# Mutating a helical minibinder against a bacterial radical SAM protein

The starting design is a 66-residue minibinder that lays its second helix across a patch of helices and loops on a bacterial radical SAM protein.

Target sequence: MLSLQKRGCHNINFVTPTHYVPQIVEALPLAIERGLRLPLVYNCGGYESLEVIKLLDGIFDIYMPDIKFLRPEHSERYCSAPDYPEVVREVLKEMHRQVGDLLLDERGIAYRGLLIRHLVMPNGVADTEEVMAFIARELSPHSYVNVMAQYRPLYKAYQFPEISRRITAEEYRAAVAAAEREGLHRGF

Starting design: SKEELRILKREARISRRKARRYKRKYKRAIRRGDSPELVYSYFLQTFLNEIAVVQYLRAYYPIKEQ

Computed backbone of the complex, before any changes:
Amino acid sequence: MLSLQKRGCHNINFVTPTHYVPQIVEALPLAIERGLRLPLVYNCGGYESLEVIKLLDGIFDIYMPDIKFLRPEHSERYCSAPDYPEVVREVLKEMHRQVGDLLLDERGIAYRGLLIRHLVMPNGVADTEEVMAFIARELSPHSYVNVMAQYRPLYKAYQFPEISRRITAEEYRAAVAAAEREGLHRGF
Amino acid sequence: SKEELRILKREARISRRKARRYKRKYKRAIRRGDSPELVYSYFLQTFLNEIAVVQYLRAYYPIKEQ
Repeated sequence: MLSLQKRGCHNINFVTPTHYVPQIVEALPLAIERGLRLPLVYNCGGYESLEVIKLLDGIFDIYMPDIKFLRPEHSERYCSAPDYPEVVREVLKEMHRQVGDLLLDERGIAYRGLLIRHLVMPNGVADTEEVMAFIARELSPHSYVNVMAQYRPLYKAYQFPEISRRITAEEYRAAVAAAEREGLHRGF
Repeated sequence: SKEELRILKREARISRRKARRYKRKYKRAIRRGDSPELVYSYFLQTFLNEIAVVQYLRAYYPIKEQ
């Protein structure tokens, strides 16, 4: 943790920390006493234990979750997790309650808040319209949303013809338009 | 104020001692094969006190926005 701070990094990003939360929390007091002053980022896919996220209140400064699907048939088909839509809704609501909308300093660097990521997929299978409606209406119309276009079919994705390609520019523009129709105005 | 900072450091030390105590109890309970309820109770107390240490230290050493 401290070596990243000495290298001039803007934050400490914990990628998929779900299984290491107790160890992270155990190590933080020592790091803070030794000079750690950077924002802490919880970077995840959204499939988290709501109870654990609630216990973390006050620990992480920035949550950076994915929201991948909101229809159970899609989360079951592509991730074998039919309950993902129920889980991700509650998890993102709790993250937003803890840290609020994304806050940037005068340099445009994030120091607190929720940064939502949504990966656009071919043929609308990422439920983008439902995702944008949820974000705007159930979290905040001032939500910062990174609408990602870099989907690449890898590994098991080739078993599903409807996602065995990259997205088109039209699909990306449709996703941005869906966010704009809901009144979202930060990110993209 | 200096008094508020002194209180924060004191509270962090207290919580850290509690976390260490409950972690020892947790490890001992696992070794002895104590009931799952008791093992979980010690784990939870360890975790909550470690969280409190972080909260007090973050208030004492606040993050700068720069």

The binder's Phe43, Phe47, Ile51, Val53, Val54 and Leu57 cover a hydrophobic surface that includes the target's Pro22, Val25, Pro29 and Ile59. From the binder's first helix, Arg16 and Lys23 form salt bridges with the target's Glu33 and Glu26, respectively.

All structures and effects on binding here are computed, not measured. Each step mutates the working design, the best so far, and is compared with it.

## Step 1: Arg58→Lys

The binder's Arg58 rests against the target's Ile32 and Leu40, hydrogen-bonds to the Ile59 backbone and forms a salt bridge with Asp61. Swapping it for lysine is predicted to boost binding, and Lys58 joins the working design.

Lysine keeps both polar interactions but leans on Ile59 instead. Its slimmer tip may fit this spot more easily.

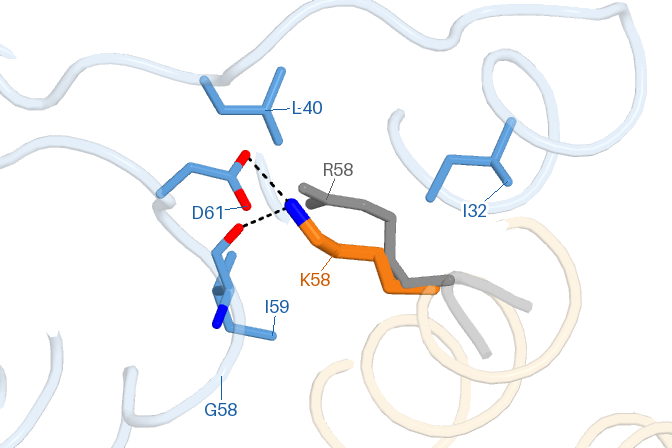
Arg58→Lys, with the old side chain in gray, the new one in orange and target residues, including Ile32, Leu40, Ile59 and Asp61, in blue. These views use one predicted model apiece and draw its polar contacts as dashes; the discussion ignores those that don't recur across predictions.

## Step 2: Leu48→Trp

Leu48, on the binder's second helix, touches the target's Leu55. Tryptophan comes out behind in the prediction, so leucine stays. The larger ring finds no new partner, suggesting that its bulk has little to offer here.

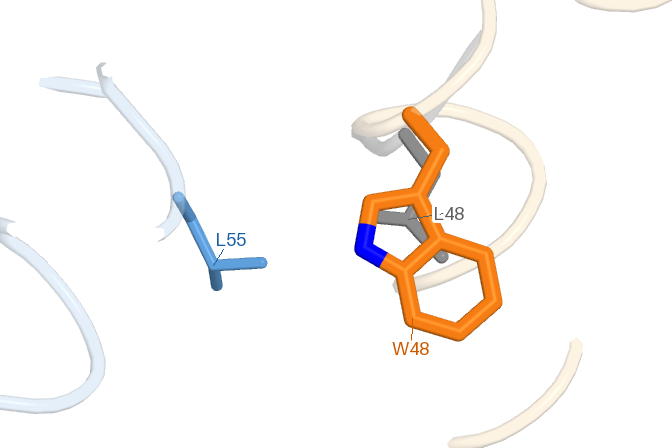
Leu48→Trp beside the target's Leu55.

## Step 3: Glu65→Asp

In the working design, Glu65 in the binder's tail has no steady target contact. Shortening it is predicted to be neutral, and the mutation is dropped.

Asp65 forms a salt bridge with the target's Arg107, while the binder's Gln66 meets the target's Tyr111. Repulsion from the target's nearby Asp105 may offset these gains.

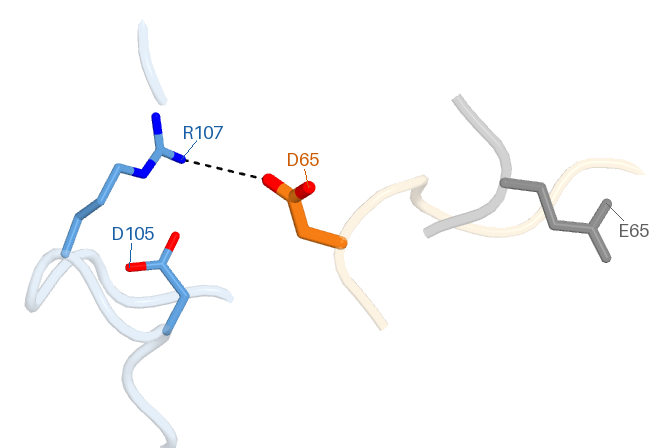
Glu65→Asp near the target's Asp105 and Arg107, with the old binder laid onto the new pose.

## Step 4: Arg13→Lys, Glu50→His and Val53→Ala

Arg13, on the binder's first helix, has no steady partner on the target. Glu50 lies against the target's like-charged Glu26, and Val53 touches its Pro29. Together, the mutations leave predicted binding about the same, and none is kept.

Lys13 remains unengaged, His50 contacts the target's Val25 and Glu26, and Ala53 still reaches Pro29, as does the binder's Arg16 now. Relieved repulsion might be balanced by a smaller hydrophobic side chain, but the effects cannot be separated.

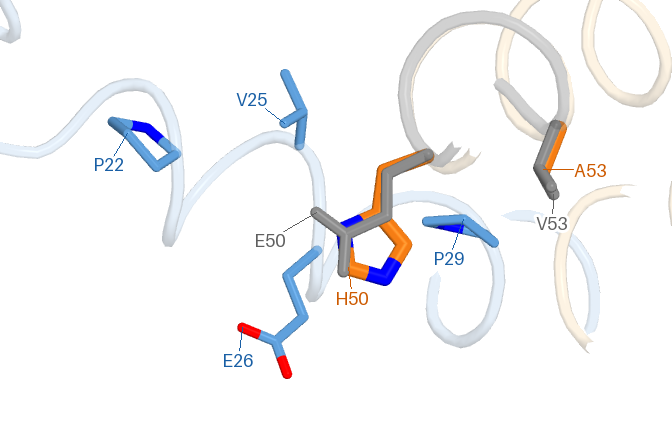
Glu50→His and Val53→Ala near the target's Val25, Glu26 and Pro29.

## Step 5: Ile51→Ala and Val53→Leu

The binder's Ile51 sits against the target's Val25, Leu55 and Ile59, while Val53 meets Pro29. The double mutant ranks higher in the prediction and becomes the working design.

Ala51 only grazes Val25 and Ile59, Leu53 stays on Pro29, and the binder's Gln55 gains contact with the target's Gly58. A smaller residue may let the helix settle, or leucine may cover the proline better. Both also favor helices more than the beta-branched residues they replace.

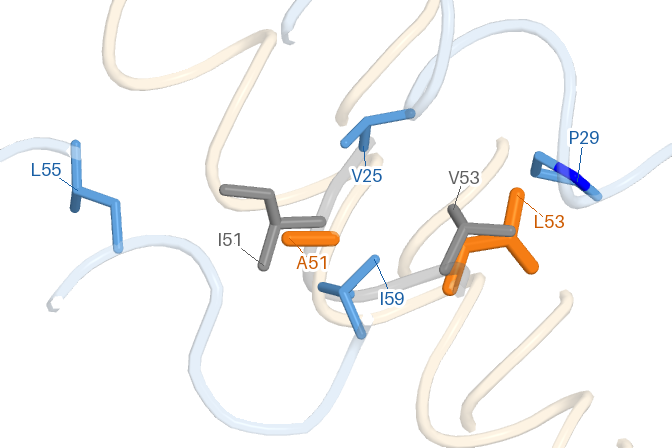
Ile51→Ala and Val53→Leu with the target's Val25, Pro29, Leu55 and Ile59.

## Step 6: Arg16→Ile

The binder's Arg16 pairs with the target's Glu33. With isoleucine there, predicted binding is weaker, and arginine stays.

Ile16 makes no steady target contact. The lost salt bridge is the likely cost, even though the binder's Ala51 sits more firmly on the target's Ile59.

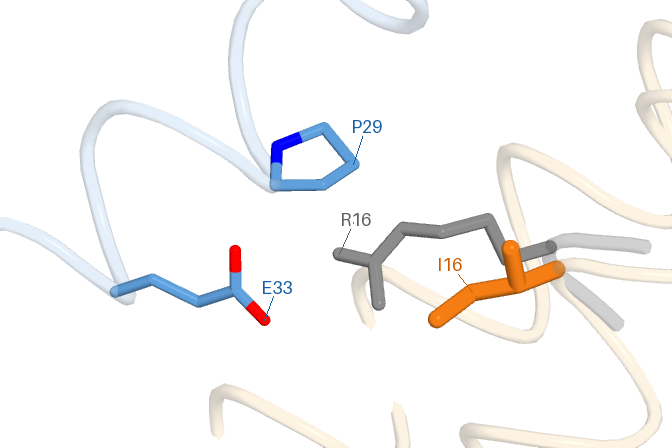
Arg16→Ile near the target's Pro29 and Glu33.

## Step 7: Leu44→Trp

Leu44, on the binder's second helix, just brushes the target's Leu55. Tryptophan is predicted to diminish binding and is set aside. It makes fuller contact with Leu55, so the contacts alone do not explain the loss.

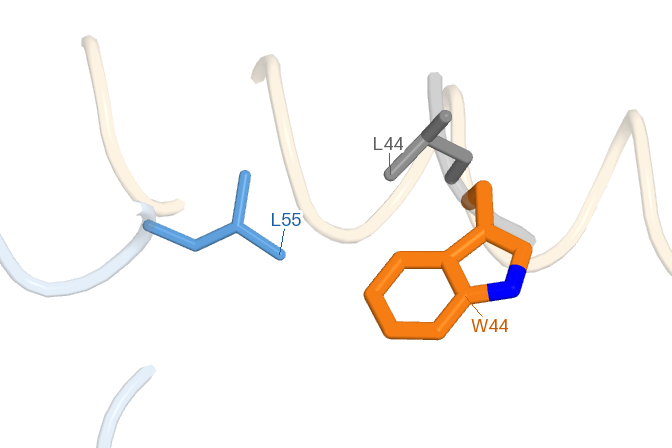
Leu44→Trp beside the target's Leu55.

## Step 8: Glu50→Pro

The binder's Glu50 still lies against the target's Glu26. Proline comes out far behind in the prediction and is discarded.

The complex can no longer be modelled with confidence. Proline removes the like charge, but it cannot donate a backbone hydrogen bond and probably disrupts the main binding helix.

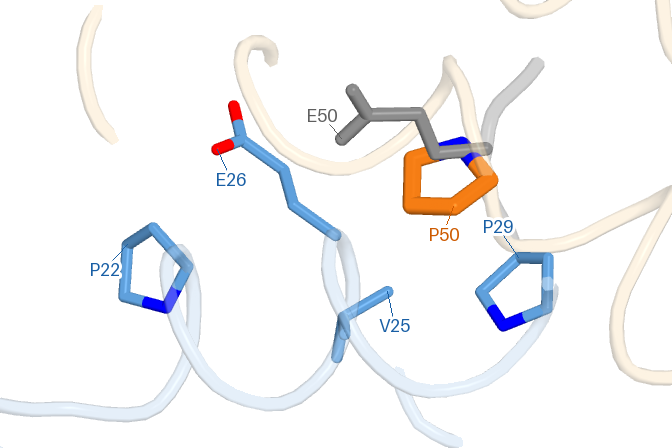
Glu50→Pro with the target's Pro22, Val25, Glu26 and Pro29.

## Step 9: Ala51→Phe and Val54→Phe

The binder's Ala51 lightly touches the target's Val25 and Ile59, and Val54 nestles among Leu28, Pro29 and Ile59. The pair of phenylalanines is predicted to be strongly deleterious, so neither is kept.

No reliable binding arrangement emerges. Large rings a helical turn apart may overcrowd the interface, though this step cannot assign the loss to either one.

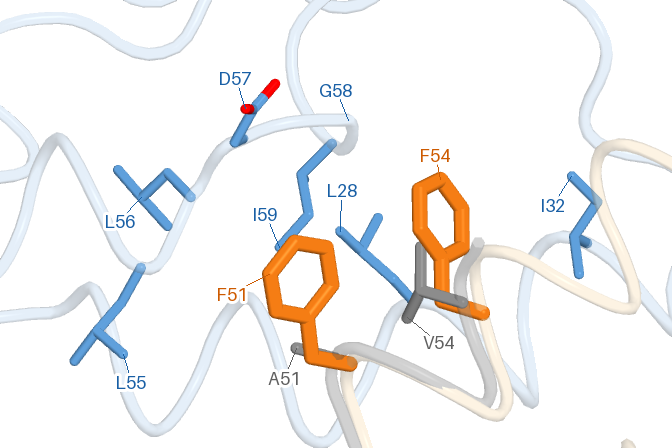
Ala51→Phe and Val54→Phe with target residues including Leu28, Ile32, Leu55 and Ile59.

## Step 10: Glu65→Asp

The binder's Glu65, still without a steady partner, is shortened again. The prediction hardly moves, and glutamate stays. This time Asp65 only skims the target's Asp105 and Arg107, hinting that the earlier salt bridge is no firm anchor.

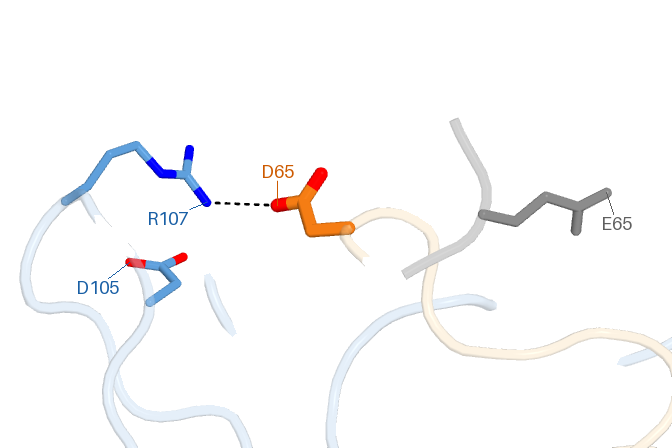
Glu65→Asp near the target's Asp105 and Arg107, with the old binder overlaid on the new pose.

## Step 11: Val54→Trp

The binder's Val54 contacts the target's Leu28, Pro29 and Ile59. Tryptophan ranks about level with it in the prediction and is not adopted.

Trp54 leaves Pro29, reaches Ile32 and Leu40, and hydrogen-bonds to the Ile59 backbone. Meanwhile, the binder's Gln55 loses its bond to the target's Asp57 backbone, and Lys58 shifts its bond from the target's Ile59 to Gly58. The gains and losses may cancel. A large ring can evidently fit here, which points to position 51, or the combination, as the trouble in step 9.

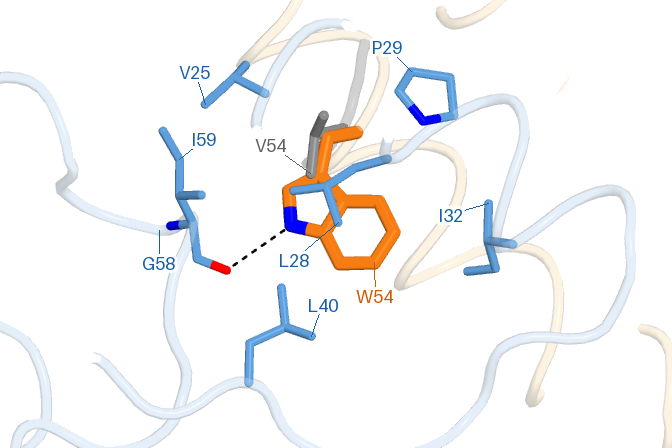
Val54→Trp among the target's Leu28, Pro29, Ile32, Leu40 and Ile59.

## Step 12: Leu44→Phe, Glu50→His and Gln55→Arg

The binder's Leu44 grazes the target's Leu55, and Glu50 adjoins its Glu26. The binder's Gln55 touches the target's Gly58 and hydrogen-bonds to the Asp57 backbone. Predicted binding is stronger with these mutations, and all are carried forward.

Phe44 settles against Leu55, and His50 meets Val25 and Glu26 without a negative charge. Arg55 keeps glutamine's contacts and adds a hydrogen bond to the target's Leu55 backbone. Each could help, but none is tested alone.

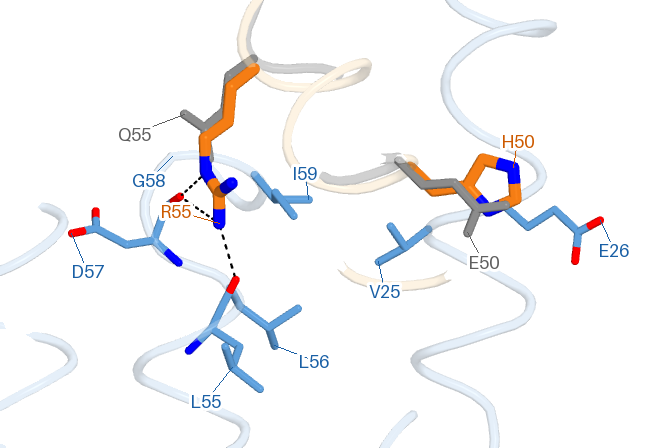
Glu50→His and Gln55→Arg with target residues including Val25, Glu26, Leu55, Asp57 and Gly58.

## Step 13: Glu65→Asp

The binder's unengaged Glu65 becomes aspartate in the updated working design. The mutation is again predicted to be neutral and is left out. Asp65 finds no steady partner, and the binder's Ile63 loses touch with the target's Asp61 at no apparent cost.

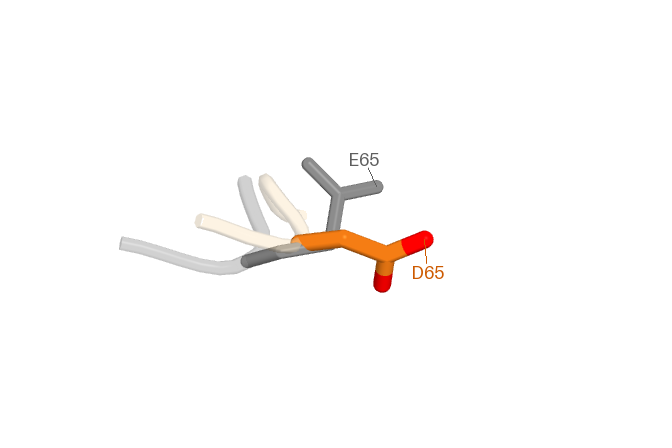
Glu65→Asp, with no target residue close enough to draw.

## Step 14: Ser41→Lys

Ser41, early in the binder's second helix, has no steady target contact. Lysine makes little difference to predicted binding, so serine remains. Lys41 also fails to engage the target, which probably explains why the added charge goes unnoticed.

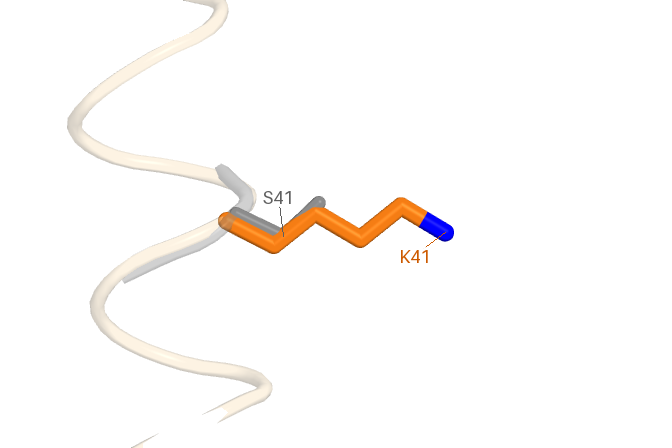
Ser41→Lys, with no target residue near enough to show.

## Step 15: Pro62→Arg

Pro62, near the end of the binder's second helix, brushes the target's Arg37. Arginine is predicted to be beneficial and enters the working design.

Arg62 itself makes no steady target contact, but the binder's Glu65 gains a salt bridge with the target's Arg37. The binder's Ile63 leaves Arg37 and Leu38, and its Leu57 leaves the target's Ile32. The benefit is probably indirect, with the removal of proline letting the tail rearrange.

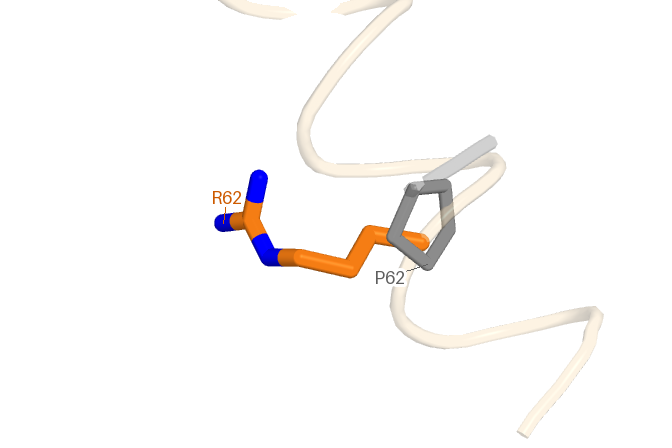
Pro62→Arg, with no target residue within drawing distance.

## Step 16: Arg55→Gln and Lys58→Ile

The binder's Arg55 hydrogen-bonds to the backbone of the target's Leu55 and Asp57, while Lys58 bonds to the Ile59 backbone and pairs with Asp61. The double mutant ranks lower in the prediction and is dropped.

Gln55 keeps the backbone bonds. Ile58 rests on the target's Ile32 and Ile59 but loses lysine's polar interactions. That is a plausible cause, although both mutations remove positive charge beside an acidic loop.

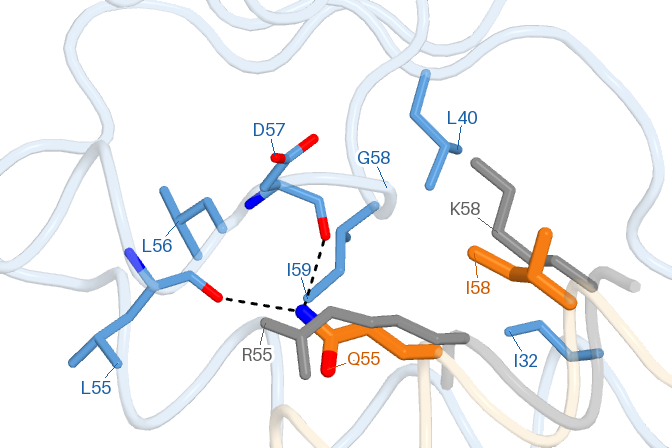
Arg55→Gln and Lys58→Ile with target residues including Ile32, Leu55, Asp57 and Ile59.

## Step 17: Val54→Thr

The binder's Val54 sits among the target's Leu28, Pro29 and Ile59. Predicted binding is essentially unchanged with threonine, and valine stays. Thr54 loses Pro29 but keeps the other contacts, perhaps because its shape is so close to valine's.

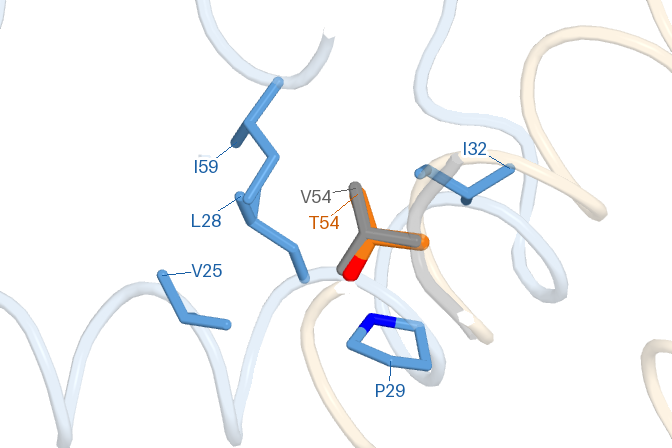
Val54→Thr with target residues including Leu28, Pro29 and Ile59.

## The final design

The best design is the one from step 15, carrying Leu44→Phe, Glu50→His, Ile51→Ala, Val53→Leu, Gln55→Arg, Arg58→Lys and Pro62→Arg. It ranks far higher than the start in the prediction, and its interface is modelled with confidence.

Final design: SKEELRILKREARISRRKARRYKRKYKRAIRRGDSPELVYSYFFQTFLNHAALVRYLKAYYRIKEQ

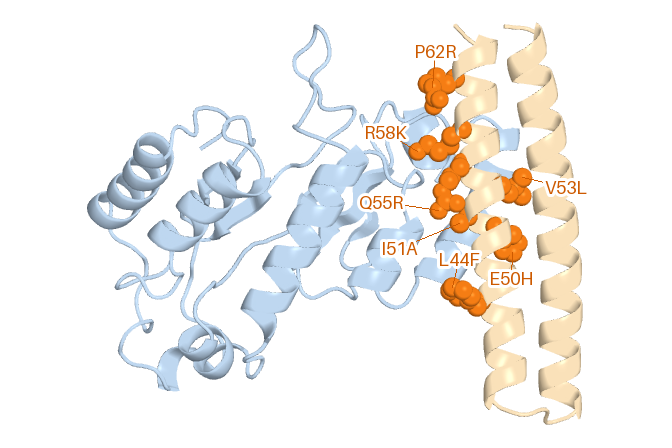
The final complex, with the target in pale blue, the binder in pale orange and side chains that differ from the start as orange spheres.

## What this target wants from a binder

The predictions favor an unbroken helix with a hydrophobic face. The binder's Phe43, Phe44 and Phe47 cover the patch around the target's Pro22, Val25 and Leu55, while its Leu53, Val54 and Leu57 gather around Pro29. Alanine works at binder position 51 alongside Leu53, and position 54 tolerates threonine or tryptophan without predicted gain.

Around that face, the predictions favor positive side chains that reach acids and exposed backbone: the binder's Arg16 for the target's Glu33, Lys58 for Ile59 and Asp61, and, as part of a combination, Arg55 for the Asp57 loop. The binder's Lys23 and His50 face the target's Glu26, though neither is tested alone. Near the tail, arginine is preferred to proline at position 62, and the binder's Tyr61 and Glu65 meet the target's Arg37.

The predictions argue against proline at binder position 50, paired phenylalanines at 51 and 54, tryptophan at 44 or 48, and trading salt bridges for hydrophobic side chains.